Side-chain replacements in a minibinder against a Steinernema lipocalin-type protein

The starting design was a helical minibinder of 64 residues that rested its second and third helices against a lipocalin/cytosolic fatty-acid binding domain-containing protein from Steinernema. All structures and outcomes described here were computed predictions, and none was measured in a laboratory.

Target sequence: MSTLQLLLLAALFSFAASCDVNVTFVAMTAKPVFFQMKSFDGSLSKLYHFEKNQQEQKLRLTGKNCGMHTTEVSTYKDVDGKKGPLVKHSISILEGSGTITYWVVDDLRALMVARVGVMCALDCGGRG

Starting design: LNELELVKEFKKTVNKKVKSPFLKRRFFNLADEWEKAYREGEDEDRREALLEVIVSFFPRMMAQ

Predicted starting complex, target first:
Amino acid sequence: MSTLQLLLLAALFSFAASCDVNVTFVAMTAKPVFFQMKSFDGSLSKLYHFEKNQQEQKLRLTGKNCGMHTTEVSTYKDVDGKKGPLVKHSISILEGSGTITYWVVDDLRALMVARVGVMCALDCGGRG
Amino acid sequence: LNELELVKEFKKTVNKKVKSPFLKRRFFNLADEWEKAYREGEDEDRREALLEVIVSFFPRMMAQ
Repeated sequence: MSTLQLLLLAALFSFAASCDVNVTFVAMTAKPVFFQMKSFDGSLSKLYHFEKNQQEQKLRLTGKNCGMHTTEVSTYKDVDGKKGPLVKHSISILEGSGTITYWVVDDLRALMVARVGVMCALDCGGRG
Repeated sequence: LNELELVKEFKKTVNKKVKSPFLKRRFFNLADEWEKAYREGEDEDRREALLEVIVSFFPRMMAQ
């Protein structure tokens, strides 16, 4: 086996599936709430804020090997317009590329309610 | 069973029944995240949420 063949095989073993996930959050509550997403690569989104029913926020997650690590949404109470105490972590393992939708509901949990083209490796209707 | 024993049994089951190196890595990474949350002890909700993720895999592993 030539040196070039060994390098090509090593490159193939280094290849990882790309992930491209468009996330939509929808307020299904009139209660104010802060939330933040931790991507599967460990990066944190900005802190998002819902103040009234049916607001939307969107972000895009990109990278490799998204199914190797958790993706997490954390919700926080709104205390006088500022981020307050943690309410819940909603944790899942995602695979693939496409669109997912979270609803933030009256008990201030983020529930994944829709997926198109993205596999959730778990039952995404659980606690997290 | 307490959480520590449950995660220990999860890792044992993964090592025994999961054949894919990629899936093994995923499941061990998940257990490592739980163990970090357990060791740090500052965020009980995170530890519990991670445990729920771990527990959801047991039926799939048992069903093959």

On the binder's second helix, Phe22 and Arg25 lay against target Met68, and Asn29 hydrogen-bonded to its backbone. Binder Arg26 hydrogen-bonded to the backbone of target Gly67 and formed a salt bridge with Glu95, while binder Leu30 touched target Ile93. Further along, binder Asp43, Asp45 and Arg46 gathered around target His89, with Asp45 paired to target Lys88 and Arg46 to target Glu72. The third helix then laid Ala49, Leu50 and Val53 over target Ile91, and its Phe57 and Arg60 reached the target loop at Ala121. Each mutant was compared with the baseline, the best design up to that point.

1. The first mutant changed alanine 49 to glutamine, phenylalanine 57 to alanine and arginine 60 to methionine, and predicted binding was weaker. Ala49 had rested on target Ile91, Phe57 on target Ala121, and Arg60 had hydrogen-bonded to the backbone of Ala121. The mutant could not be placed reliably, so its new contacts were unknown. A polar amide may have suited Ile91 poorly, and methionine could not supply arginine's hydrogen bond. The starting design remained the baseline.

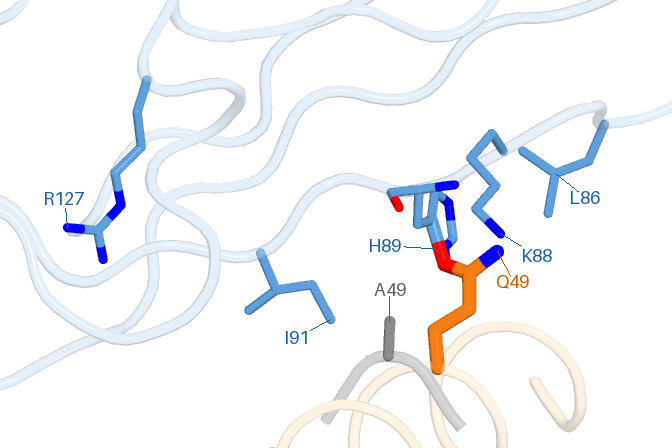
Alanine 49 to glutamine near target Lys88, His89 and Ile91, with the old side chain gray, the new one orange and target residues blue. These views use one predicted model apiece and draw its polar contacts as dashes; some don't hold up in repeat predictions, and the text doesn't count them.

2. Replacing valine 53 with leucine and arginine 60 with lysine raised predicted affinity. Val53 had touched target Ile91, Ile93 and Leu122, whereas Leu53 settled against Ile93. Lys60 gave up the hydrogen bond to target Ala121 and leaned on Leu122. Leucine's longer reach and lysine's flexible hydrocarbon stem may have suited this nonpolar surface, although the contacts showed no obvious gain and neither replacement was tested alone. Both were carried into the new baseline.

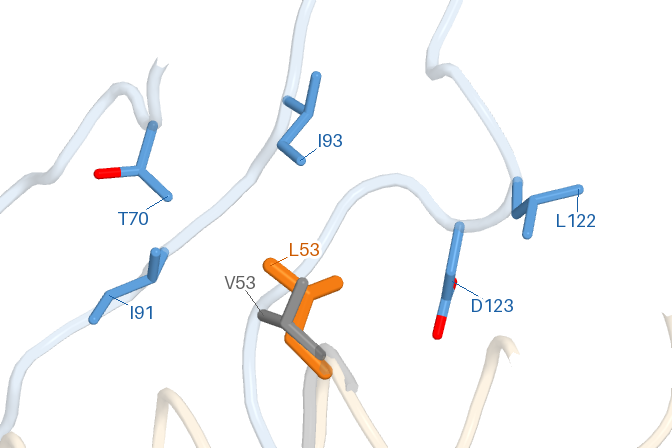
Valine 53 to leucine beside target Ile91, Ile93 and Leu122.

3. With phenylalanine 22 changed to arginine, arginine 46 to lysine and leucine 50 to isoleucine, predicted binding was much weaker. In the baseline, Phe22 covered target Met68, Arg46 bridged to target Glu72 beside His89, and Leu50 met target Ile91. No dependable arrangement emerged for the mutant. Arginine put a charge at a nonpolar contact, lysine offered less reach and a smaller hydrogen-bonding group, and isoleucine branched closer to the backbone. Any of these could have mattered, and none was kept.

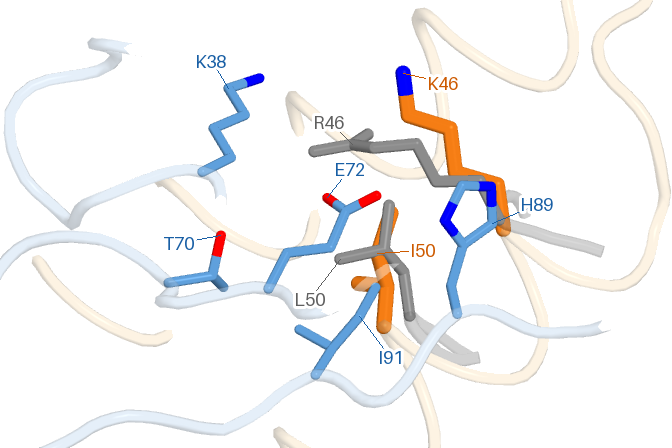
Arginine 46 to lysine and leucine 50 to isoleucine, overlaid on the baseline's pose near target Glu72, His89 and Ile91.

4. Changing arginine 26 to tyrosine and aspartate 45 to tyrosine was expected to hurt greatly. Arg26 had linked the backbone of target Gly67 with Glu95, while Asp45 had engaged target Lys88 and the backbone of His89. The mutant's position was uncertain, but neutral rings could preserve neither salt bridge, which offered a likely reason. The baseline stood.

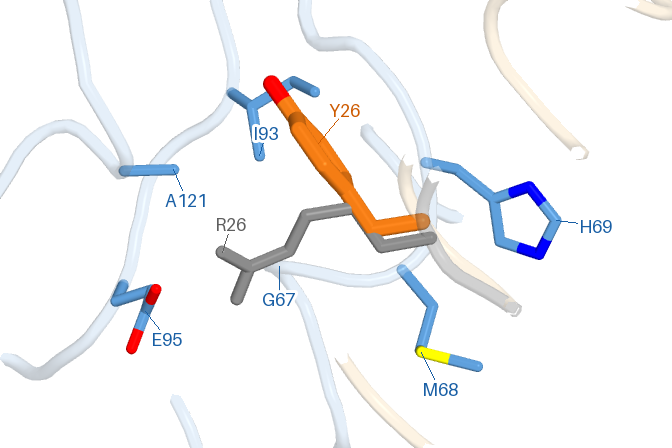
Arginine 26 to tyrosine, overlaid on the baseline's pose near target Gly67, Ile93 and Glu95.

5. The next mutant changed arginine 26 to lysine and aspartate 45 to glutamate, and its predicted affinity was far lower. It had no well-defined binding position and was set aside. Both charges had been preserved, which suggested that geometry mattered at one or both sites. Lysine may have been unable to serve target Gly67 and Glu95 together, and glutamate's extra carbon may have carried its carboxylate past the backbone of target His89.

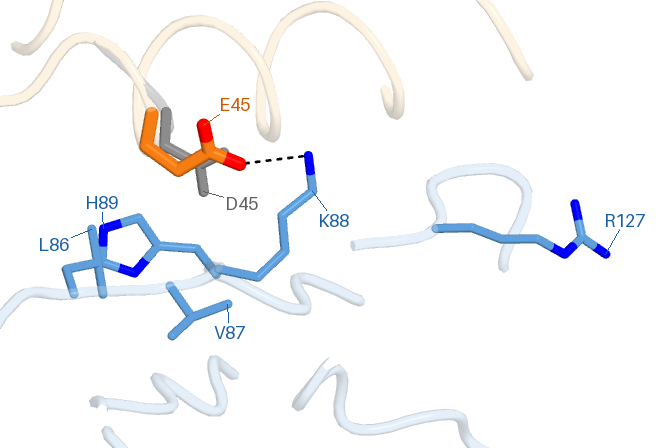
Aspartate 45 to glutamate beside target Lys88 and His89.

6. Phenylalanine 22 to leucine, leucine 30 to isoleucine and aspartate 45 to alanine together made predicted binding much weaker. Leu30 had only grazed target Thr70 and Ile93, so the other positions were the likelier causes. Leucine offered target Met68 less surface than a ring, and alanine had no carboxylate for target Lys88 or His89. The mutant lacked a trustworthy placement to confirm this and was dropped.

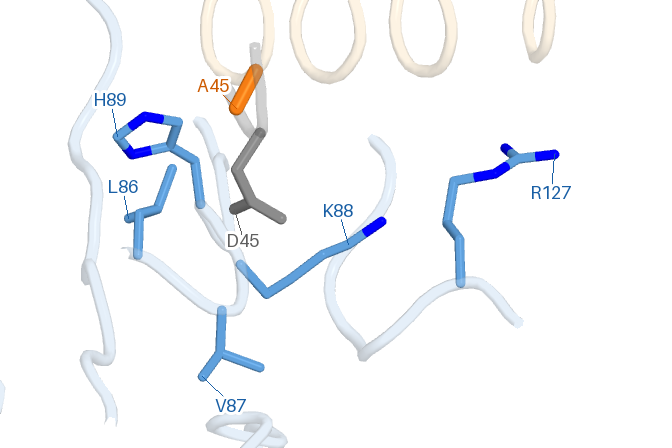
Aspartate 45 to alanine beside target Lys88 and His89.

7. When glutamate 52 was changed to tyrosine and lysine 60 to leucine, predicted affinity fell sharply. Glu52 had made no lasting contact with the target, and Lys60 had leaned on target Leu122. The mutant's docking was unresolved, and the old contacts explained little, since leucine might have seemed a natural neighbor for Leu122. The baseline was unchanged.

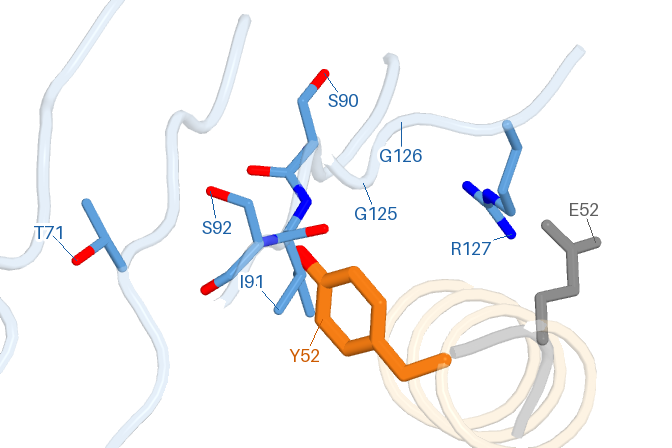
Glutamate 52 to tyrosine, overlaid on the baseline's pose near target Ile91, Ser92 and Arg127.

8. A mutant combining phenylalanine 27 to leucine, alanine 49 to methionine and phenylalanine 57 to alanine had much stronger predicted binding. Where Ala49 had reached only target Ile91, Met49 stretched across Lys88, His89 and Ile91. Phe57 had by then been lying on target Ile93 and Leu122, and Ala57 retained Leu122. Position 27 had no persistent target contact before or after. Elsewhere, binder Phe22 gained target Ser14 and binder Leu53 gained target Leu122, while binder Glu33 lost a hydrogen bond to target Thr70. Methionine's flexible, nonpolar chain plausibly covered the strand better than alanine or the polar glutamine of mutant 1. That mutant had also carried Ala57, so removing the ring was no guarantee of improvement. The credit could not be divided, and all three replacements entered the baseline.

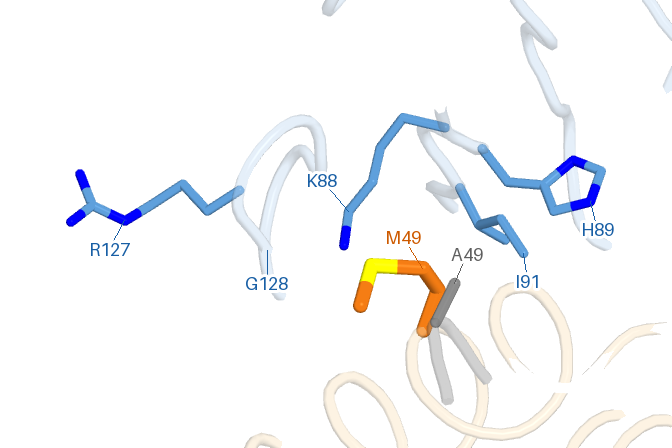
Alanine 49 to methionine beside target Lys88, His89 and Ile91.

9. Changing asparagine 2 to serine, phenylalanine 22 to lysine and serine 56 to glutamine lowered predicted affinity greatly. Phe22 had nestled among target Ser14, Phe15 and Met68. Lys22 kept Met68 and found a salt bridge with target Glu95, but left Ser14 and Phe15. Ser56 had touched target Asp123, and Gln56 added a hydrogen bond to its backbone and a contact with Leu122. Binder Arg26 picked up target Met68, and position 2 stayed clear of the interface. The new polar links apparently did not repay the loss of aromatic packing, and the mutant was discarded.

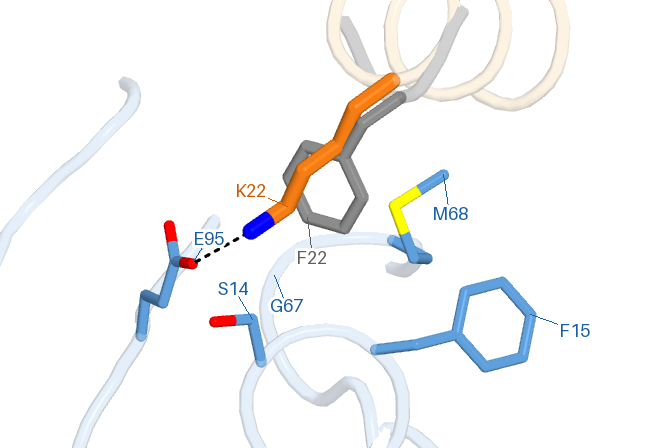
Phenylalanine 22 to lysine near target Ser14, Phe15, Met68 and Glu95.

10. With only asparagine 2 changed to serine and serine 56 to glutamine, predicted binding was weaker. Gln56 again hydrogen-bonded to the backbone of target Asp123 and Ser2 again made no steady contact, but binder Phe22 slipped away from target Ser14. The larger side chain at 56 may have shifted the binder. The decline was smaller than in mutant 9, which differed only by Lys22, so that lysine evidently carried a cost of its own. Neither replacement was retained.

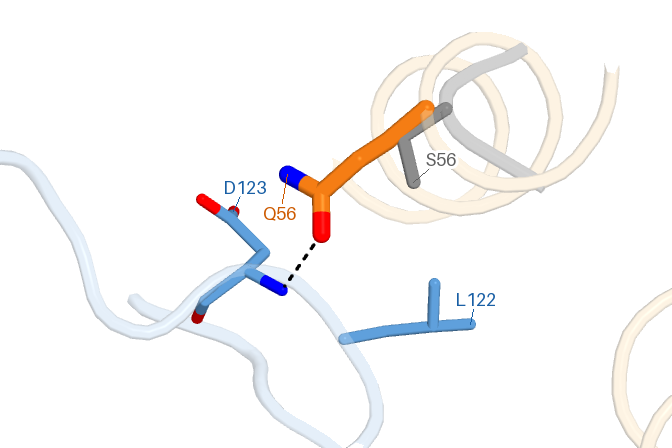
Serine 56 to glutamine beside target Leu122 and Asp123.

11. Arginine 25 to serine, arginine 46 to glutamate and lysine 60 to arginine were together expected to hurt badly. Arg25 had lain against target Met68, Arg46 had paired with target Glu72, and Lys60 now only brushed target Ala121 and Leu122. No credible complex was obtained. Glutamate at 46 might have welcomed nearby target Lys38, but it would have replaced the salt bridge to Glu72 with repulsion, while serine offered Met68 little surface. The baseline held.

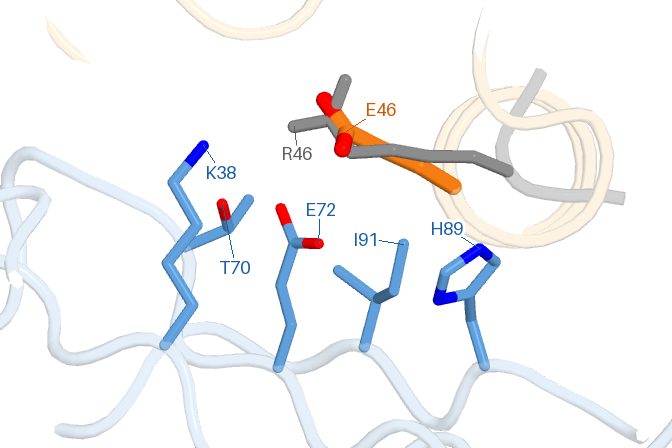
Arginine 46 to glutamate, overlaid on the baseline's pose near target Lys38, Glu72 and His89.

12. Predicted affinity for the mutant with phenylalanine 22 to isoleucine, leucine 50 to threonine and leucine 53 to serine was far lower. Phe22 had occupied the patch around target Met68, both leucines had covered target Ile91, and Leu53 had also reached target Leu122 and Asp123. The mutant could not be located with confidence and was not kept. Small hydroxyl side chains and the loss of the ring probably stripped nonpolar contact from both helices.

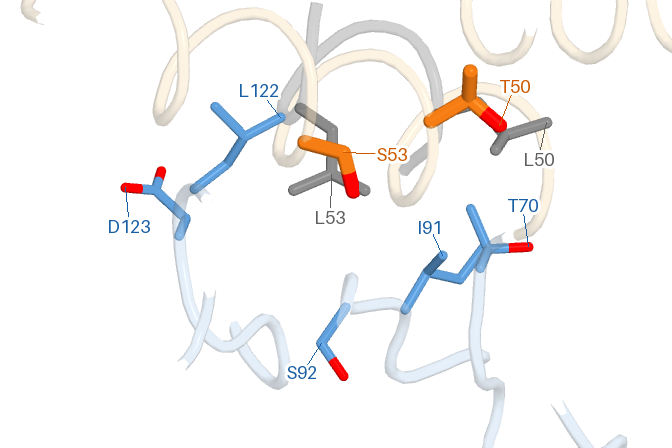
Leucine 53 to serine and leucine 50 to threonine, overlaid on the baseline's pose near target Ile91, Leu122 and Asp123.

13. Replacing phenylalanine 22 with lysine and arginine 25 with glutamine gave much weaker predicted binding. Lys22 once more kept target Met68 and traded Ser14 and Phe15 for a salt bridge to Glu95. Gln25 preserved the contact with Met68, while binder Ala57 lost target Leu122. The result agreed with the inference that this site preferred the ring to an added ion pair, and the baseline stayed.

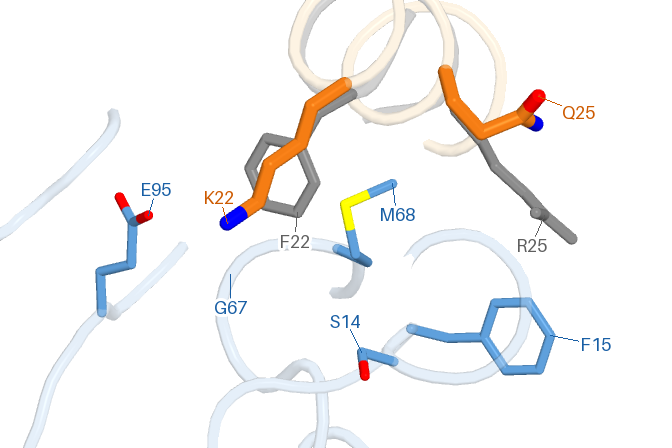
Phenylalanine 22 to lysine and arginine 25 to glutamine near target Ser14, Phe15, Met68 and Glu95.

14. Glutamate 42 to aspartate, paired with serine 56 to glutamine, reduced predicted affinity steeply. Glu42 had no regular target partner, Ser56 had touched target Asp123, and the mutant found no reliable position. The contacts did not account for a fall so much larger than in mutant 10, although shortening residue 42 might have disturbed the loop carrying binder Asp43. Both replacements were left behind.

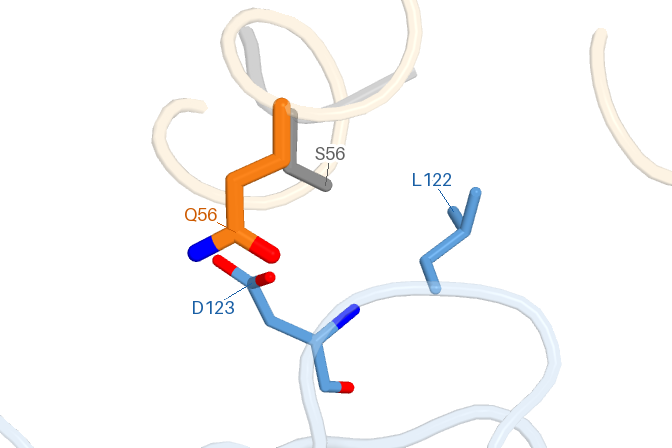
Serine 56 to glutamine, overlaid on the baseline's pose near target Leu122 and Asp123.

15. Changing leucine 30 to lysine, aspartate 45 to lysine and serine 56 to glutamate was expected to hurt severely. Leu30 had been in marginal contact with target Thr70 and Leu122, Asp45 had paired with target Lys88, and Ser56 had adjoined target Asp123. Although the mutant's placement was doubtful, the old arrangement would have set Lys45 against Lys88 and Glu56 against Asp123, making charge repulsion a plausible cause. The baseline was retained.

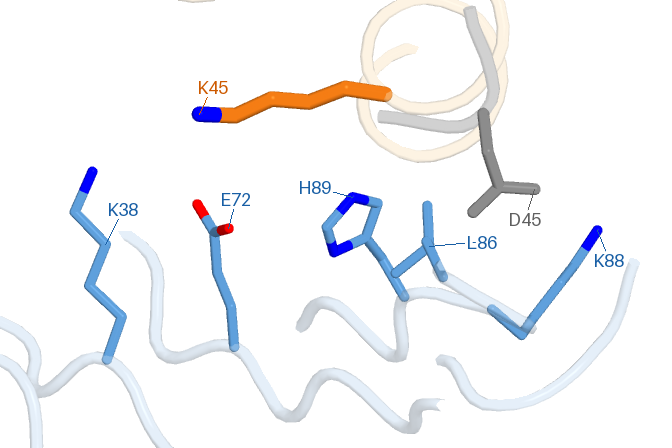
Aspartate 45 to lysine, overlaid on the baseline's pose near target Lys88 and His89.

16. With leucine 50 changed to isoleucine, glutamate 52 to alanine and leucine 53 to alanine, predicted binding was far weaker. Glu52 had merely skimmed target Asp123 and Arg127, whereas the leucines had formed the nonpolar contact over target Ile91. No convincing complex resulted. Alanine at 53 was probably too short to span target Ile91 and Leu122, though isoleucine at 50 may have contributed. None was adopted.

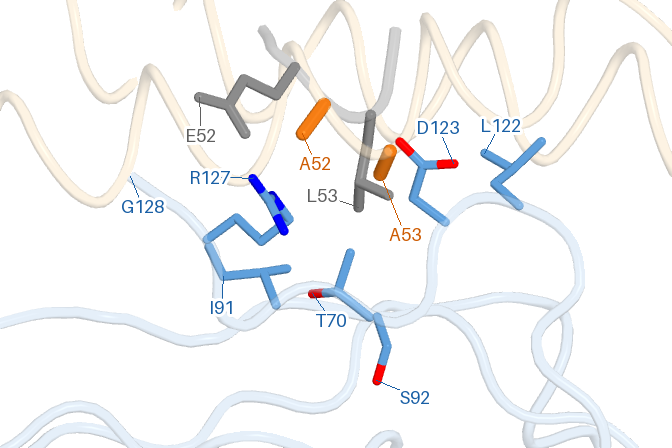
Leucine 53 to alanine and glutamate 52 to alanine, overlaid on the baseline's pose near target Ile91, Leu122, Asp123 and Arg127.

17. Phenylalanine 22 to histidine, aspartate 45 to glutamine and leucine 53 to isoleucine produced much lower predicted affinity. The mutant's orientation was undetermined. Histidine offered target Phe15 and Met68 a smaller, more polar ring, glutamine lacked the charge to pair with target Lys88, and isoleucine presented a different shape to target Ile91 and Leu122. Their effects could not be separated, and the baseline remained.

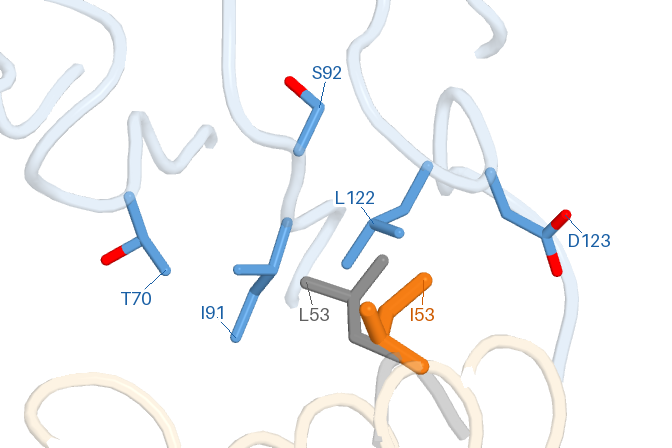
Leucine 53 to isoleucine, overlaid on the baseline's pose near target Ile91, Leu122 and Asp123.

The best design overall was mutant 8, with a confidently modelled interface and much stronger predicted binding than the start. It carried phenylalanine 27 to leucine, alanine 49 to methionine, valine 53 to leucine, phenylalanine 57 to alanine and arginine 60 to lysine.

Final design: LNELELVKEFKKTVNKKVKSPFLKRRLFNLADEWEKAYREGEDEDRREMLLELIVSAFPKMMAQ

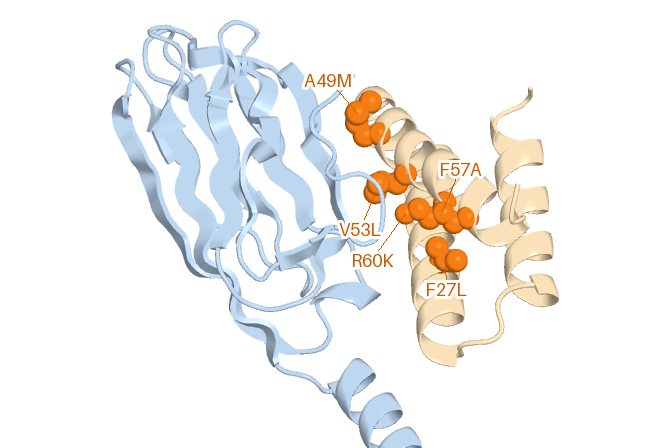
The final complex, with the target pale blue, the binder pale orange and the side chains that differ from the start shown as orange spheres.

For this target, the predictions favored nonpolar contact on both binder helices, supported by well-fitted charges. On the second helix they favored phenylalanine at 22 against target Ser14, Phe15 and Met68, and arginine at 26 between target Gly67 and Glu95, with binder Arg25 and Asn29 also engaging Met68. Around target His89 they favored aspartate at 45 for Lys88 and arginine at 46 for Glu72, alongside binder Asp43. Over target Ile91 and Leu122 they favored methionine at 49 and leucines at 50 and 53, followed by small residues at 56 and 57.

Because replacements came in groups, most of these preferences were inferences, with the clearest single case being phenylalanine over lysine at 22. The predictions argued against shrinking the nonpolar contacts at 22, 50 and 53 or making them polar, against reversing the charges at 45 and 46, and against assuming that a similar side chain would do. An added hydrogen bond or salt bridge was not expected to help when existing packing was lost along the way.